This handout follows a nanobody, numbered sequentially along its chain, against a MafI family immunity protein; the target sequence shown may be one domain of it.

Target sequence: MSDFAIVESLFSRLLSALNGVFSVSEIAEVSEFVDVGEYGLALDTAVDIFVEERKVPEEHVIVLVQSLAIALALPTAEYSERLRAAGRE

Starting nanobody sequence: QVQLQESGGGLVQAGGSLRLSCAASGTIDSFYIMGWYRQAPGKERELVAGIFSSGKTNYADSVKGRFTISRDNAKNTVYLQMNSLKPEDTAVYYCAVIEFPDDDPGGIKLYWGQGTQVTVSS

Predicted structure:
């Protein structure tokens, strides 16, 4: 599976996991960045929504975000810390 | 079900090396990550290194250039070669497998090993 295919598959999985957690407009916001290949912005947007809207991420969402950061060669600790802080307490 | 067996931890002097192994038994899907997390006392568990079934890897910034993750596909075993060890690398290291099952498009299956202690003395 190519690097592009890995990233696309993981975003599809993340967006599926966010059904019922994000609103339709929030899903669209993330999906629009994925559609144009702005994967870093897509991931940033998803994490920003969790933090700004004070949503509590389930563990599998945190793991999917970490997996995307791995696939994108991005700093993984930054994303998981922001997400865990949003869901802590 | 996937079962994980870690080995290779121990006590080592700063600047030394260790090699961790994690053997996976059972059936693993075709799309997965195997990886290493670590947890130091009073800290949260953090990702150290991961390798996809495709062979793609990534590392925490704190270990880049010092740690190398690799996989033996025939043995379903992942290794973490840890060189130039520092006291701040002291932690319990956990092997993990993350599966992305086709029949659950928004889900994952996550498996953890029992952990192996790595202690780096100055």
């Amino acid at each position: 599976m190519s690097d592009f295919a890995i990233v696309e598959s993981l975003f599809s999985r993340l967006l599926s996991a966010l059904n019922g957690v994000f609103s339709v407009s929030e899903i669209a916001e993330v999906s629009e960045f994925v559609d144009v290949g702005e994967y870093g912005l897509a991931l940033d947007t998803a994490v920003d929504i969790f933090v700004e809207e004070r949503k509590v991420p389930e563990e599998h969402v945190i793991v999917l975000v970490q997996s995307l950061a791995i696939a994108l060669a991005l700093p993984t600790a930054e994303y998981s810390e922001r997400l865990r802080a949003a869901g802590r307490e | 079900q996937v079962q994980l067996q870690e080995s290779g931890g121990g006590l080592v002097q700063a600047g030394g090396s260790l090699r961790l192994s994690c053997a996976a038994s059972g059936t693993i899907d075709s799309f997965y990550i195997m990886g290493w997390y670590r947890q130091a006392p009073g800290k949260e568990r953090e990702l150290v290194a991961g390798i996809f079934s495709s062979g793609k890897t990534n590392y925490a910034d704190s270990v880049k250039g010092r740690f190398t993750i690799s996989r033996d596909n025939a043995k379903n075993t992942v290794y973490l070669q840890m060189n130039s060890l520092k006291p701040e690398d002291t932690a319990v290291y956990y092997c993990a497998v993350i599966e992305f099952p086709d029949d659950d498009p928004g889900g994952i299956k996550l498996y953890w090993g029992q952990g192996t202690q790595v202690t780096v003395s100055s």

Every structure and every outcome described here is computed; none of it comes from a binding measurement.

Would Phe31Tyr + Thr57Asn make the binder better? Probably not; the variant is predicted to be far worse, and the starting design remains the template. In the template, Phe31 in the binder's CDR1 lies against target residues Met1, Ile6, Ser9 and Leu10. Tyr31 keeps only Met1 and Ile6. In CDR2, Thr57 has no steady contact, and Asn57 merely grazes the target's Ile70. The polar hydroxyl of tyrosine may suit this largely greasy patch less well, though the two substitutions are not separated.

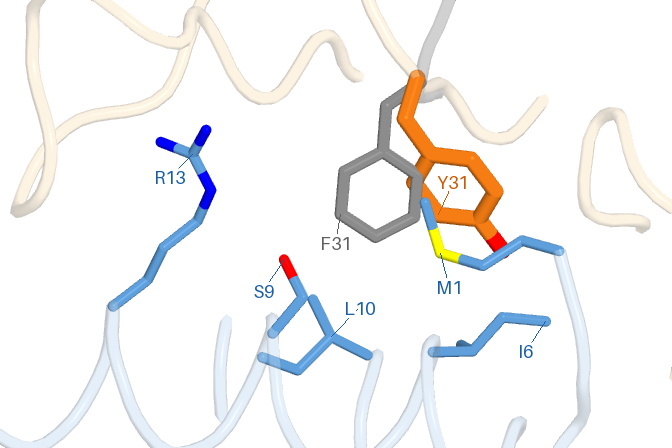
Phe31Tyr in close-up, with the old side chain gray, the new one orange, and target residues Met1, Ile6, Ser9, Leu10 and Arg13 blue. Each close-up shows one of several predicted models, with close polar atoms joined by dashes; the text counts only contacts that most of the models share.

Does Gly50Asn weaken the interaction between the binder and the target? Yes, the prediction is of a much weaker interaction, so the template stays as it is. Gly50 sits in the binder's CDR2 and makes no steady contact with the target. With Asn50, the model does not settle on a placement that can be trusted, so no new contacts can be described. Glycine has no side chain beyond a hydrogen, and the likeliest reading is that this spot has little room for anything larger.

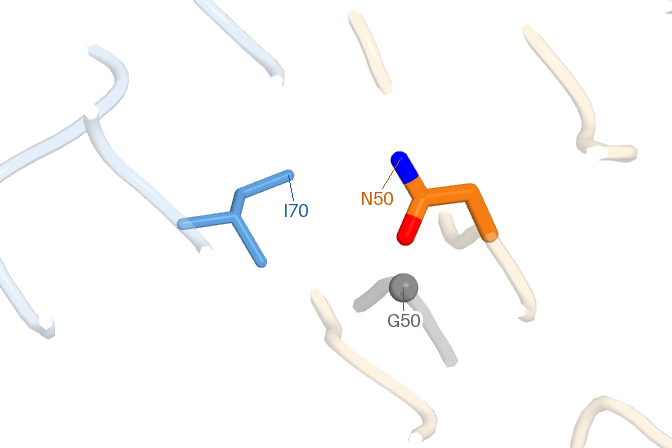
Gly50Asn in close-up, beside the target's Ile70.

Would Leu110Gln likely compromise the hold of the binder on the target? Unlikely; the predicted hold stays about the same, and the template is kept. Leu110, late in the binder's CDR3, only brushes the target's Val63. Gln110 brushes Val63 and Glu59, no more firmly. Elsewhere, the binder's Tyr37 loses its hydrogen bond to the target's Gln66, while Phe31 gains packing on Arg13. A residue so lightly engaged probably has little to lose when a polar side chain replaces a greasy one.

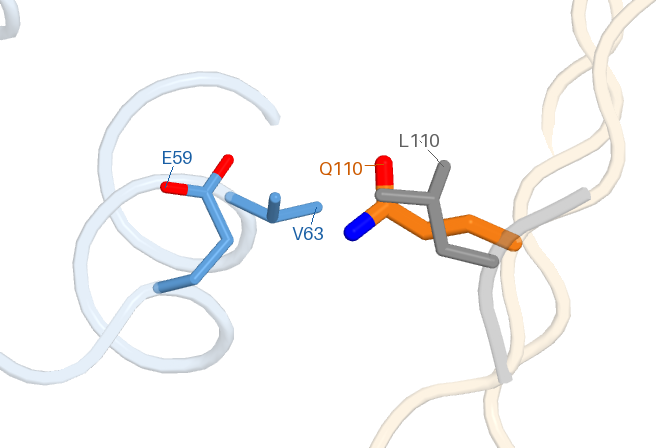
Leu110Gln in close-up, with the target's Glu59 and Val63.

Does Gly50Thr + Phe52Tyr + Thr57Ser improve, impair or maintain binding? It likely impairs it, and by a wide margin, so the template does not change. All three positions lie in the binder's CDR2. Phe52 is the one with firm contacts, packing on the target's Ile6, Leu10, Ile70 and Ala71. None of the three new residues has a reliable modelled position, so their contacts cannot be read. Filling the glycine position again comes with a large predicted loss, but this variant cannot say how much Tyr52 or Ser57 adds to it.

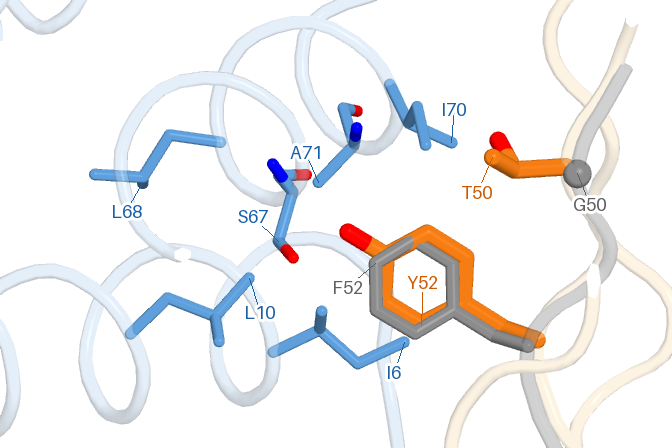
Phe52Tyr and Gly50Thr, with the variant laid onto the earlier design's pose, near target residues Ile6, Leu10, Ser67, Leu68, Ile70 and Ala71.

Does the Ser54Asn variant show enhanced affinity over the template? Yes, the predicted affinity is enhanced, and this variant becomes the new template. Ser54, in the binder's CDR2, only skims the target's Met1 and Ile6. The side chain of Asn54 hydrogen-bonds to the backbone of Met1 and to Asp3, and it also packs on Ile6. Asparagine is longer than serine and carries an amide, which plausibly lets it reach polar partners at the start of the target chain. One hydrogen bond, from the binder's Asn58 to the backbone of Leu74, is lost.

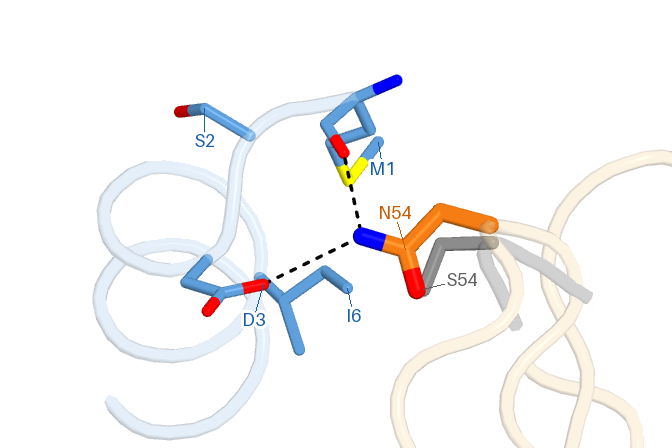
Ser54Asn in close-up, with target residues Met1, Ser2, Asp3 and Ile6.

Would Phe31Leu + Lys56Ile + Asp104Arg make the binder better? Probably not; it looks worse, and the Asn54 design remains the template. Leu31 packs on the target's Ile6 and Leu10 but gives up Met1, Ser9 and Arg13. Ile56 still touches Asp3 but loses the salt bridge that Lys56 makes with it. Arg104, in CDR3, lies near the target's Arg13, as Asp104 does. Placing a positive charge near another positive charge is unfavorable in principle, but three substitutions arrive together and the blame cannot be assigned.

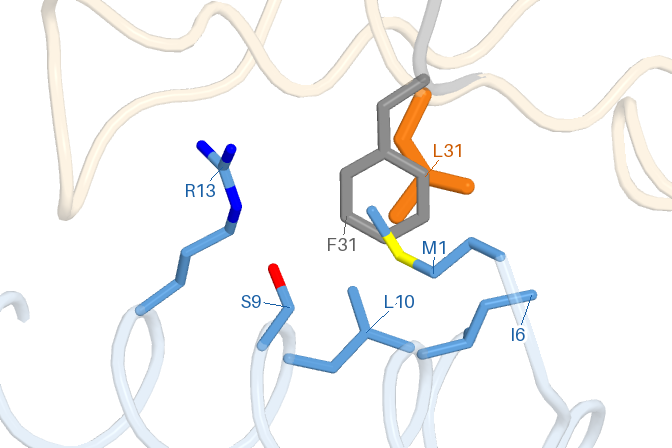
Phe31Leu in close-up, with target residues Met1, Ile6, Ser9, Leu10 and Arg13.

Does Asn54Gln + Gly106Leu + Leu110Gln weaken the interaction between the binder and the target? Yes, the interaction is predicted to weaken, and the template stands. Gln54 keeps its packing on the target's Ile6 but loses both hydrogen bonds, to the Met1 backbone and to Asp3. Leu106 packs on Ser16, and Gln110 packs on Val63. The binder's Asp102 also loses its salt bridge with Arg13. Glutamine has the same amide as asparagine on a longer chain, so the added length may spoil the fit, although the other changes could contribute.

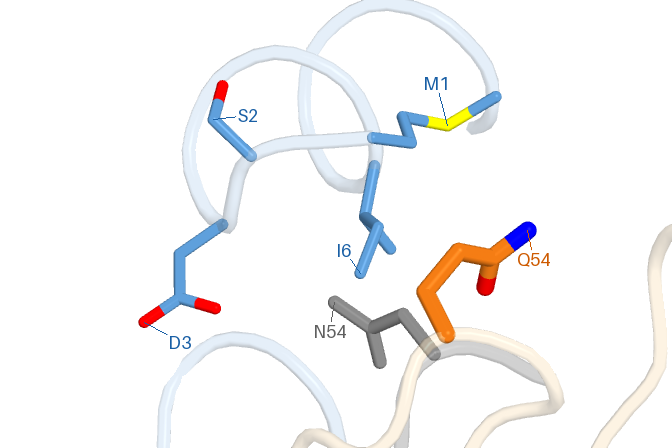
Asn54Gln in close-up, with target residues Met1, Ser2, Asp3 and Ile6.

Would Phe31Leu alone likely compromise the hold of the binder on the target? Yes, it likely does, by a plain margin, so the template keeps Phe31. The CDR1 side chain goes from touching the target's Met1, Ile6, Ser9, Leu10 and Arg13 to touching only Ile6 and Leu10. Leucine is greasy but smaller than phenylalanine and lacks its aromatic ring, so the narrower coverage is a reasonable explanation in this template.

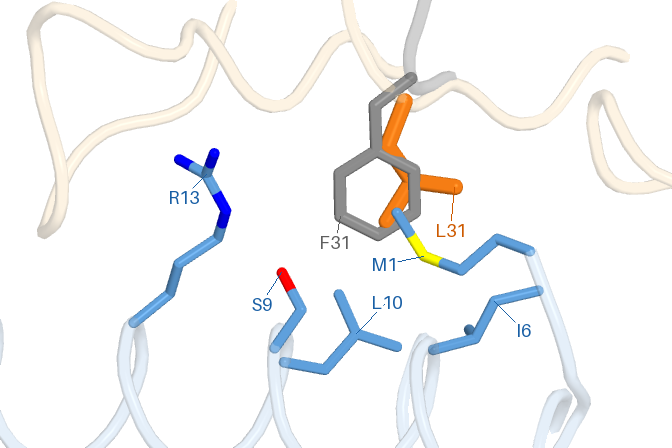
Phe31Leu as a single substitution, with target residues Met1, Ile6, Ser9, Leu10 and Arg13.

Does Ile108Tyr improve, impair or maintain binding? It likely impairs it severely, and the template is unchanged. Ile108, in the binder's CDR3, packs on the target's His60, Val63 and Leu64. Tyr108 has no dependable modelled position, so nothing can be said about what it touches. Tyrosine is much bulkier than isoleucine and carries a polar hydroxyl, and either feature may be a poor match for this site.

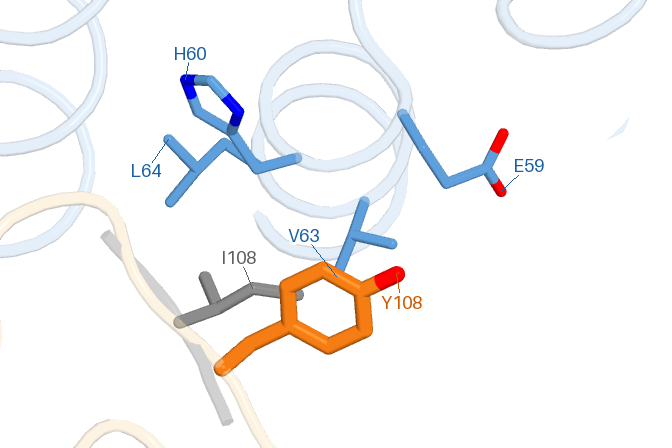
Ile108Tyr in close-up, with target residues Glu59, His60, Val63 and Leu64.

Does the Lys56Ile variant show enhanced affinity over the template? No, the predicted affinity is comparable, and the template stays. In CDR2, Lys56 packs on the target's Asp3 and Ala71 and forms a salt bridge with Asp3. Ile56 keeps only the packing on Asp3. The binder's Asn54 also loses its hydrogen bond to Asp3, while its bond to the Met1 backbone remains. The modelled salt bridge therefore seems to add little overall, perhaps because a greasy residue is also acceptable here.

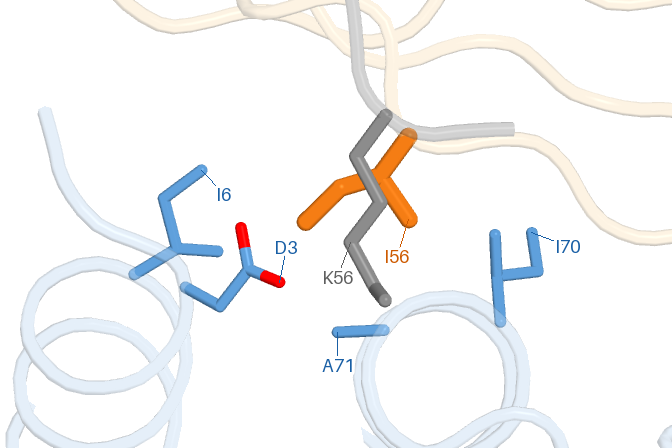
Lys56Ile in close-up, with target residues Asp3, Ile6, Ile70 and Ala71.

Would Phe100Tyr make the binder better? Probably not; it looks far worse, and the template keeps Phe100. This is puzzling, because Tyr100 in CDR3 retains all the packing of Phe100 on the target's Leu10, Arg13, Leu64 and Ser67. It also retains the hydrogen bond from its own backbone to Arg13 and adds a new one to Ser67. The only listed loss is Phe31's packing on Arg13. The contacts do not explain so large a predicted drop.

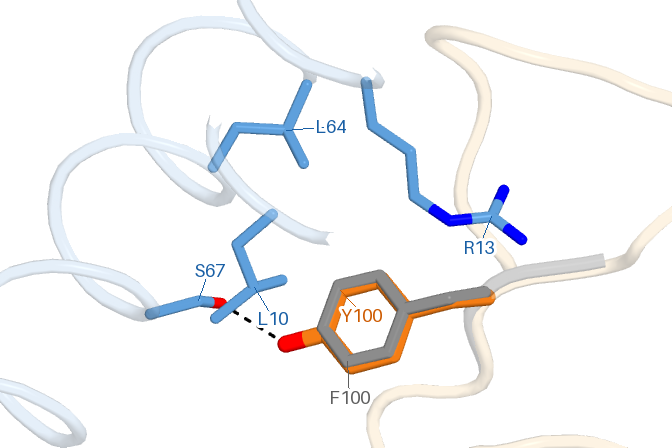
Phe100Tyr in close-up, with target residues Leu10, Arg13, Leu64 and Ser67.

Does Ile33Asn + Leu110Ile weaken the interaction between the binder and the target? Yes, the predicted weakening is large, and the template is retained. Ile33, in CDR1, packs on the target's Ser67, whereas Asn33 only grazes Ser67 and Ile70. Ile110 packs on Val63, which Leu110 merely brushes. The binder's Asn54 also loses its hydrogen bond to the Met1 backbone. A polar side chain in place of a greasy one at position 33 may be costly, but the pairing leaves that unproven.

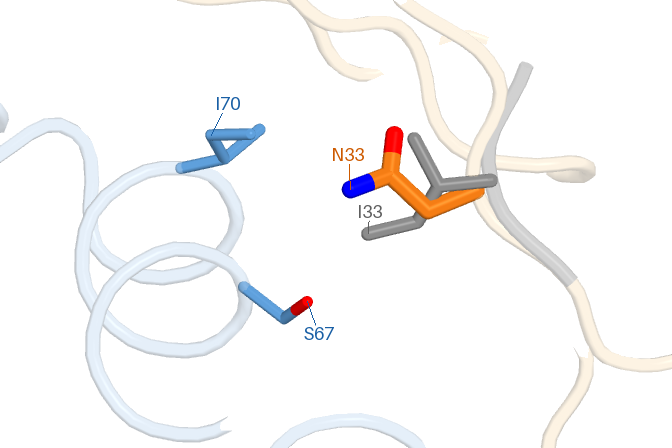
Ile33Asn in close-up, with the target's Ser67 and Ile70.

Would Lys56Ile + Thr57Ala + Leu110Gln likely compromise the hold of the binder on the target? Unlikely; the hold is predicted to tighten, and all three substitutions enter the new template. Ile56 packs on the target's Asp3 without the old salt bridge, Ala57 makes no steady contact, just like Thr57, and Gln110 brushes Glu59 and Val63. The binder's Leu47 gains packing on Gln66. Lys56Ile and Leu110Gln each look neutral alone in earlier templates, and Thr57Ala is never tested alone, so the gain belongs to the combination. The contacts give no clear reason for it.

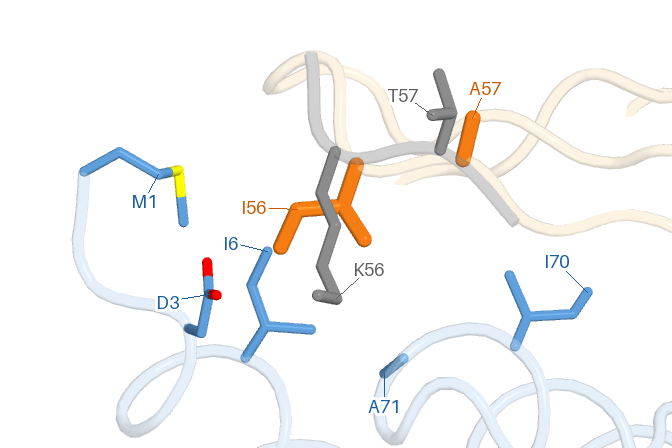
Lys56Ile and Thr57Ala in close-up, with target residues Met1, Asp3, Ile6, Ile70 and Ala71.

Does Phe31Leu + Ile108Val improve, impair or maintain binding? It likely improves it, and both substitutions join the template. Leu31 keeps the target's Ile6 and Leu10 but gives up Ser9. Val108 holds on to all three of Ile108's partners, His60, Val63 and Leu64, so the slightly smaller greasy side chain appears to suit that site. Phe31Leu alone looks worse in an earlier template, so its effect may depend on its surroundings or on Val108; the pair does not reveal which.

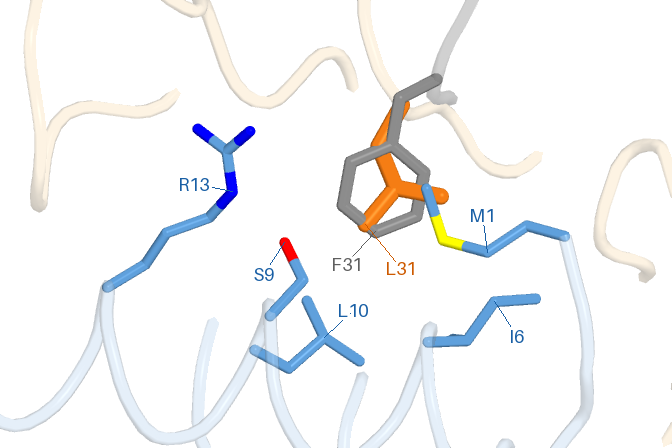
Phe31Leu in close-up, with target residues Met1, Ile6, Ser9, Leu10 and Arg13.

Does the Gly50Asp + Asn54Val + Asn58Leu variant show enhanced affinity over the template? No, the predicted affinity is greatly diminished, and the template remains. The binder now sits differently on the target. Asp50 forms a salt bridge with Arg13, Val54 packs on Val63, and Leu58 packs on Ser9 and Arg13. Gone are the side-chain hydrogen bonds from Asn54 to the backbone of Met1 and from Asn58 to the backbones of Ala69 and Leu74. Val and Leu side chains cannot make such bonds, which may help explain the shift, as may the filled glycine position.

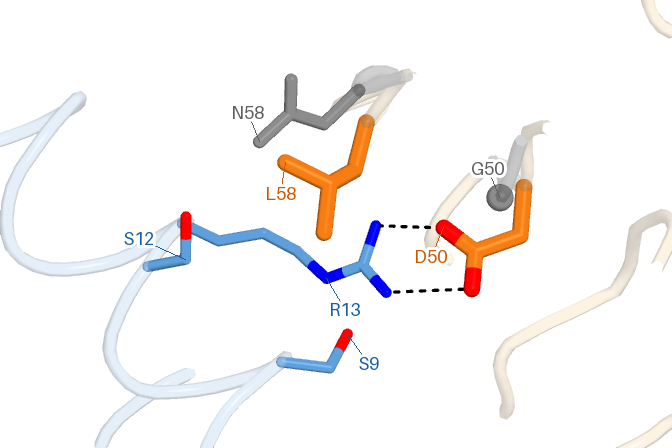
Asn58Leu and Gly50Asp, with the old binder laid onto the new pose, near target residues Ser9, Ser12 and Arg13.

Would Asn54Leu + Tyr59Gln + Ile98Tyr make the binder better? Probably not; it looks far worse, and the template is kept. Leu54 packs on the target's Met1 and Ile6 but loses the hydrogen bond to the Met1 backbone. Gln59 drops Tyr59's faint touch on Thr76, while Tyr98 packs on Val63. Asn58 also loses its bonds to the Ala69 and Leu74 backbones. Added greasy contact apparently does not make up for the lost polar ones, though no single substitution can be blamed.

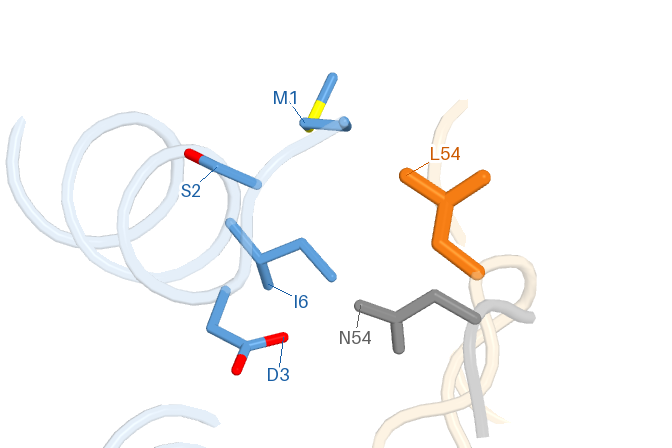
Asn54Leu in close-up, with target residues Met1, Ser2, Asp3 and Ile6.

Does Pro101Gly + Pro105Thr + Val108Ile weaken the interaction between the binder and the target? Yes, it is predicted to weaken it greatly, so the template does not move. Gly101 keeps the backbone hydrogen bond to the target's Arg13, and Thr105 brushes Ser16 just as Pro105 does. Ile108 packs on Val63 and Leu64 but no longer on His60. The binder's Asp102 loses its salt bridge with Arg13. Glycine is more flexible than proline, so a looser CDR3 is one possible cause, but the substitutions are not separated.

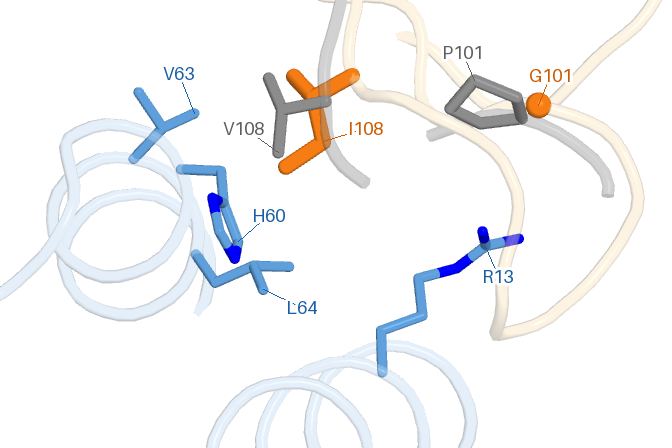
Val108Ile and Pro101Gly in close-up, with target residues Arg13, His60, Val63 and Leu64.

Would Ile56Phe + Phe100Leu + Gly106Phe likely compromise the hold of the binder on the target? Yes, very likely, with a large predicted loss, and the template stands. Leu100 still packs on the target's Leu10 and Arg13 but gives up Leu64, Ser67 and the backbone hydrogen bond to Arg13. Phe56 loses Ala71. Phe106 packs on Ser16, while the backbone bond from Gly106 to His60 disappears. Leucine is smaller than phenylalanine and not aromatic, so it may fill the site less completely, but the three effects remain entangled.

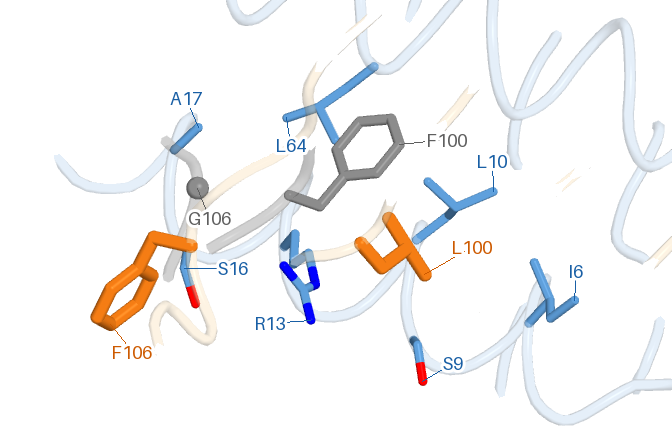
Phe100Leu and Gly106Phe in close-up, with target residues Ile6, Ser9, Leu10, Arg13, Ser16, Ala17 and Leu64.

The best design overall is therefore the template carrying Phe31Leu, Ser54Asn, Lys56Ile, Thr57Ala, Ile108Val and Leu110Gln. It is predicted to bind far better than the starting nanobody, and its modelled interface is confident.

Final nanobody sequence: QVQLQESGGGLVQAGGSLRLSCAASGTIDSLYIMGWYRQAPGKERELVAGIFSNGIANYADSVKGRFTISRDNAKNTVYLQMNSLKPEDTAVYYCAVIEFPDDDPGGVKQYWGQGTQVTVSS

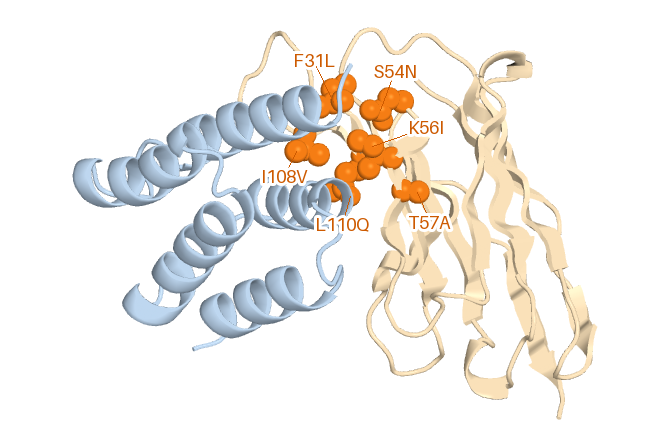
The whole final complex, with the target pale blue, the binder pale orange, and the side chains that differ from the start shown as orange spheres.

What does this target want from a binder? The predictions favor a greasy core edged by a few well-placed polar contacts. In CDR3, Phe100 is best left alone: tyrosine looks far worse by itself, and leucine appears only in a poor combination. Position 108 favors a compact greasy side chain, valine or isoleucine, against the target's His60, Val63 and Leu64, and tyrosine is to be avoided. In the final design, Asp102 pairs its negative charge with the target's Arg13, a contact worth preserving.

In CDR2, asparagine at 54 is the clearest single gain, reaching the backbone of the target's Met1; glutamine, valine and leucine all appear in weaker variants, though never alone. Asn58 bonds to the backbones of Ala69 and Leu74 and is probably worth keeping. Position 50 favors glycine, since every variant that fills it looks far worse. Phe52 packs broadly, and its one replacement fails in company. Position 56 accepts lysine or isoleucine.

In CDR1, position 31 wants a greasy residue, but the choice between phenylalanine and leucine depends on the rest of the design. Ile33 is a cautious keep. Position 110, at the edge, tolerates glutamine. Above all, the predictions warn against judging a substitution by its contacts alone, as Tyr100 shows, or by its result in a single template, as Leu31 shows.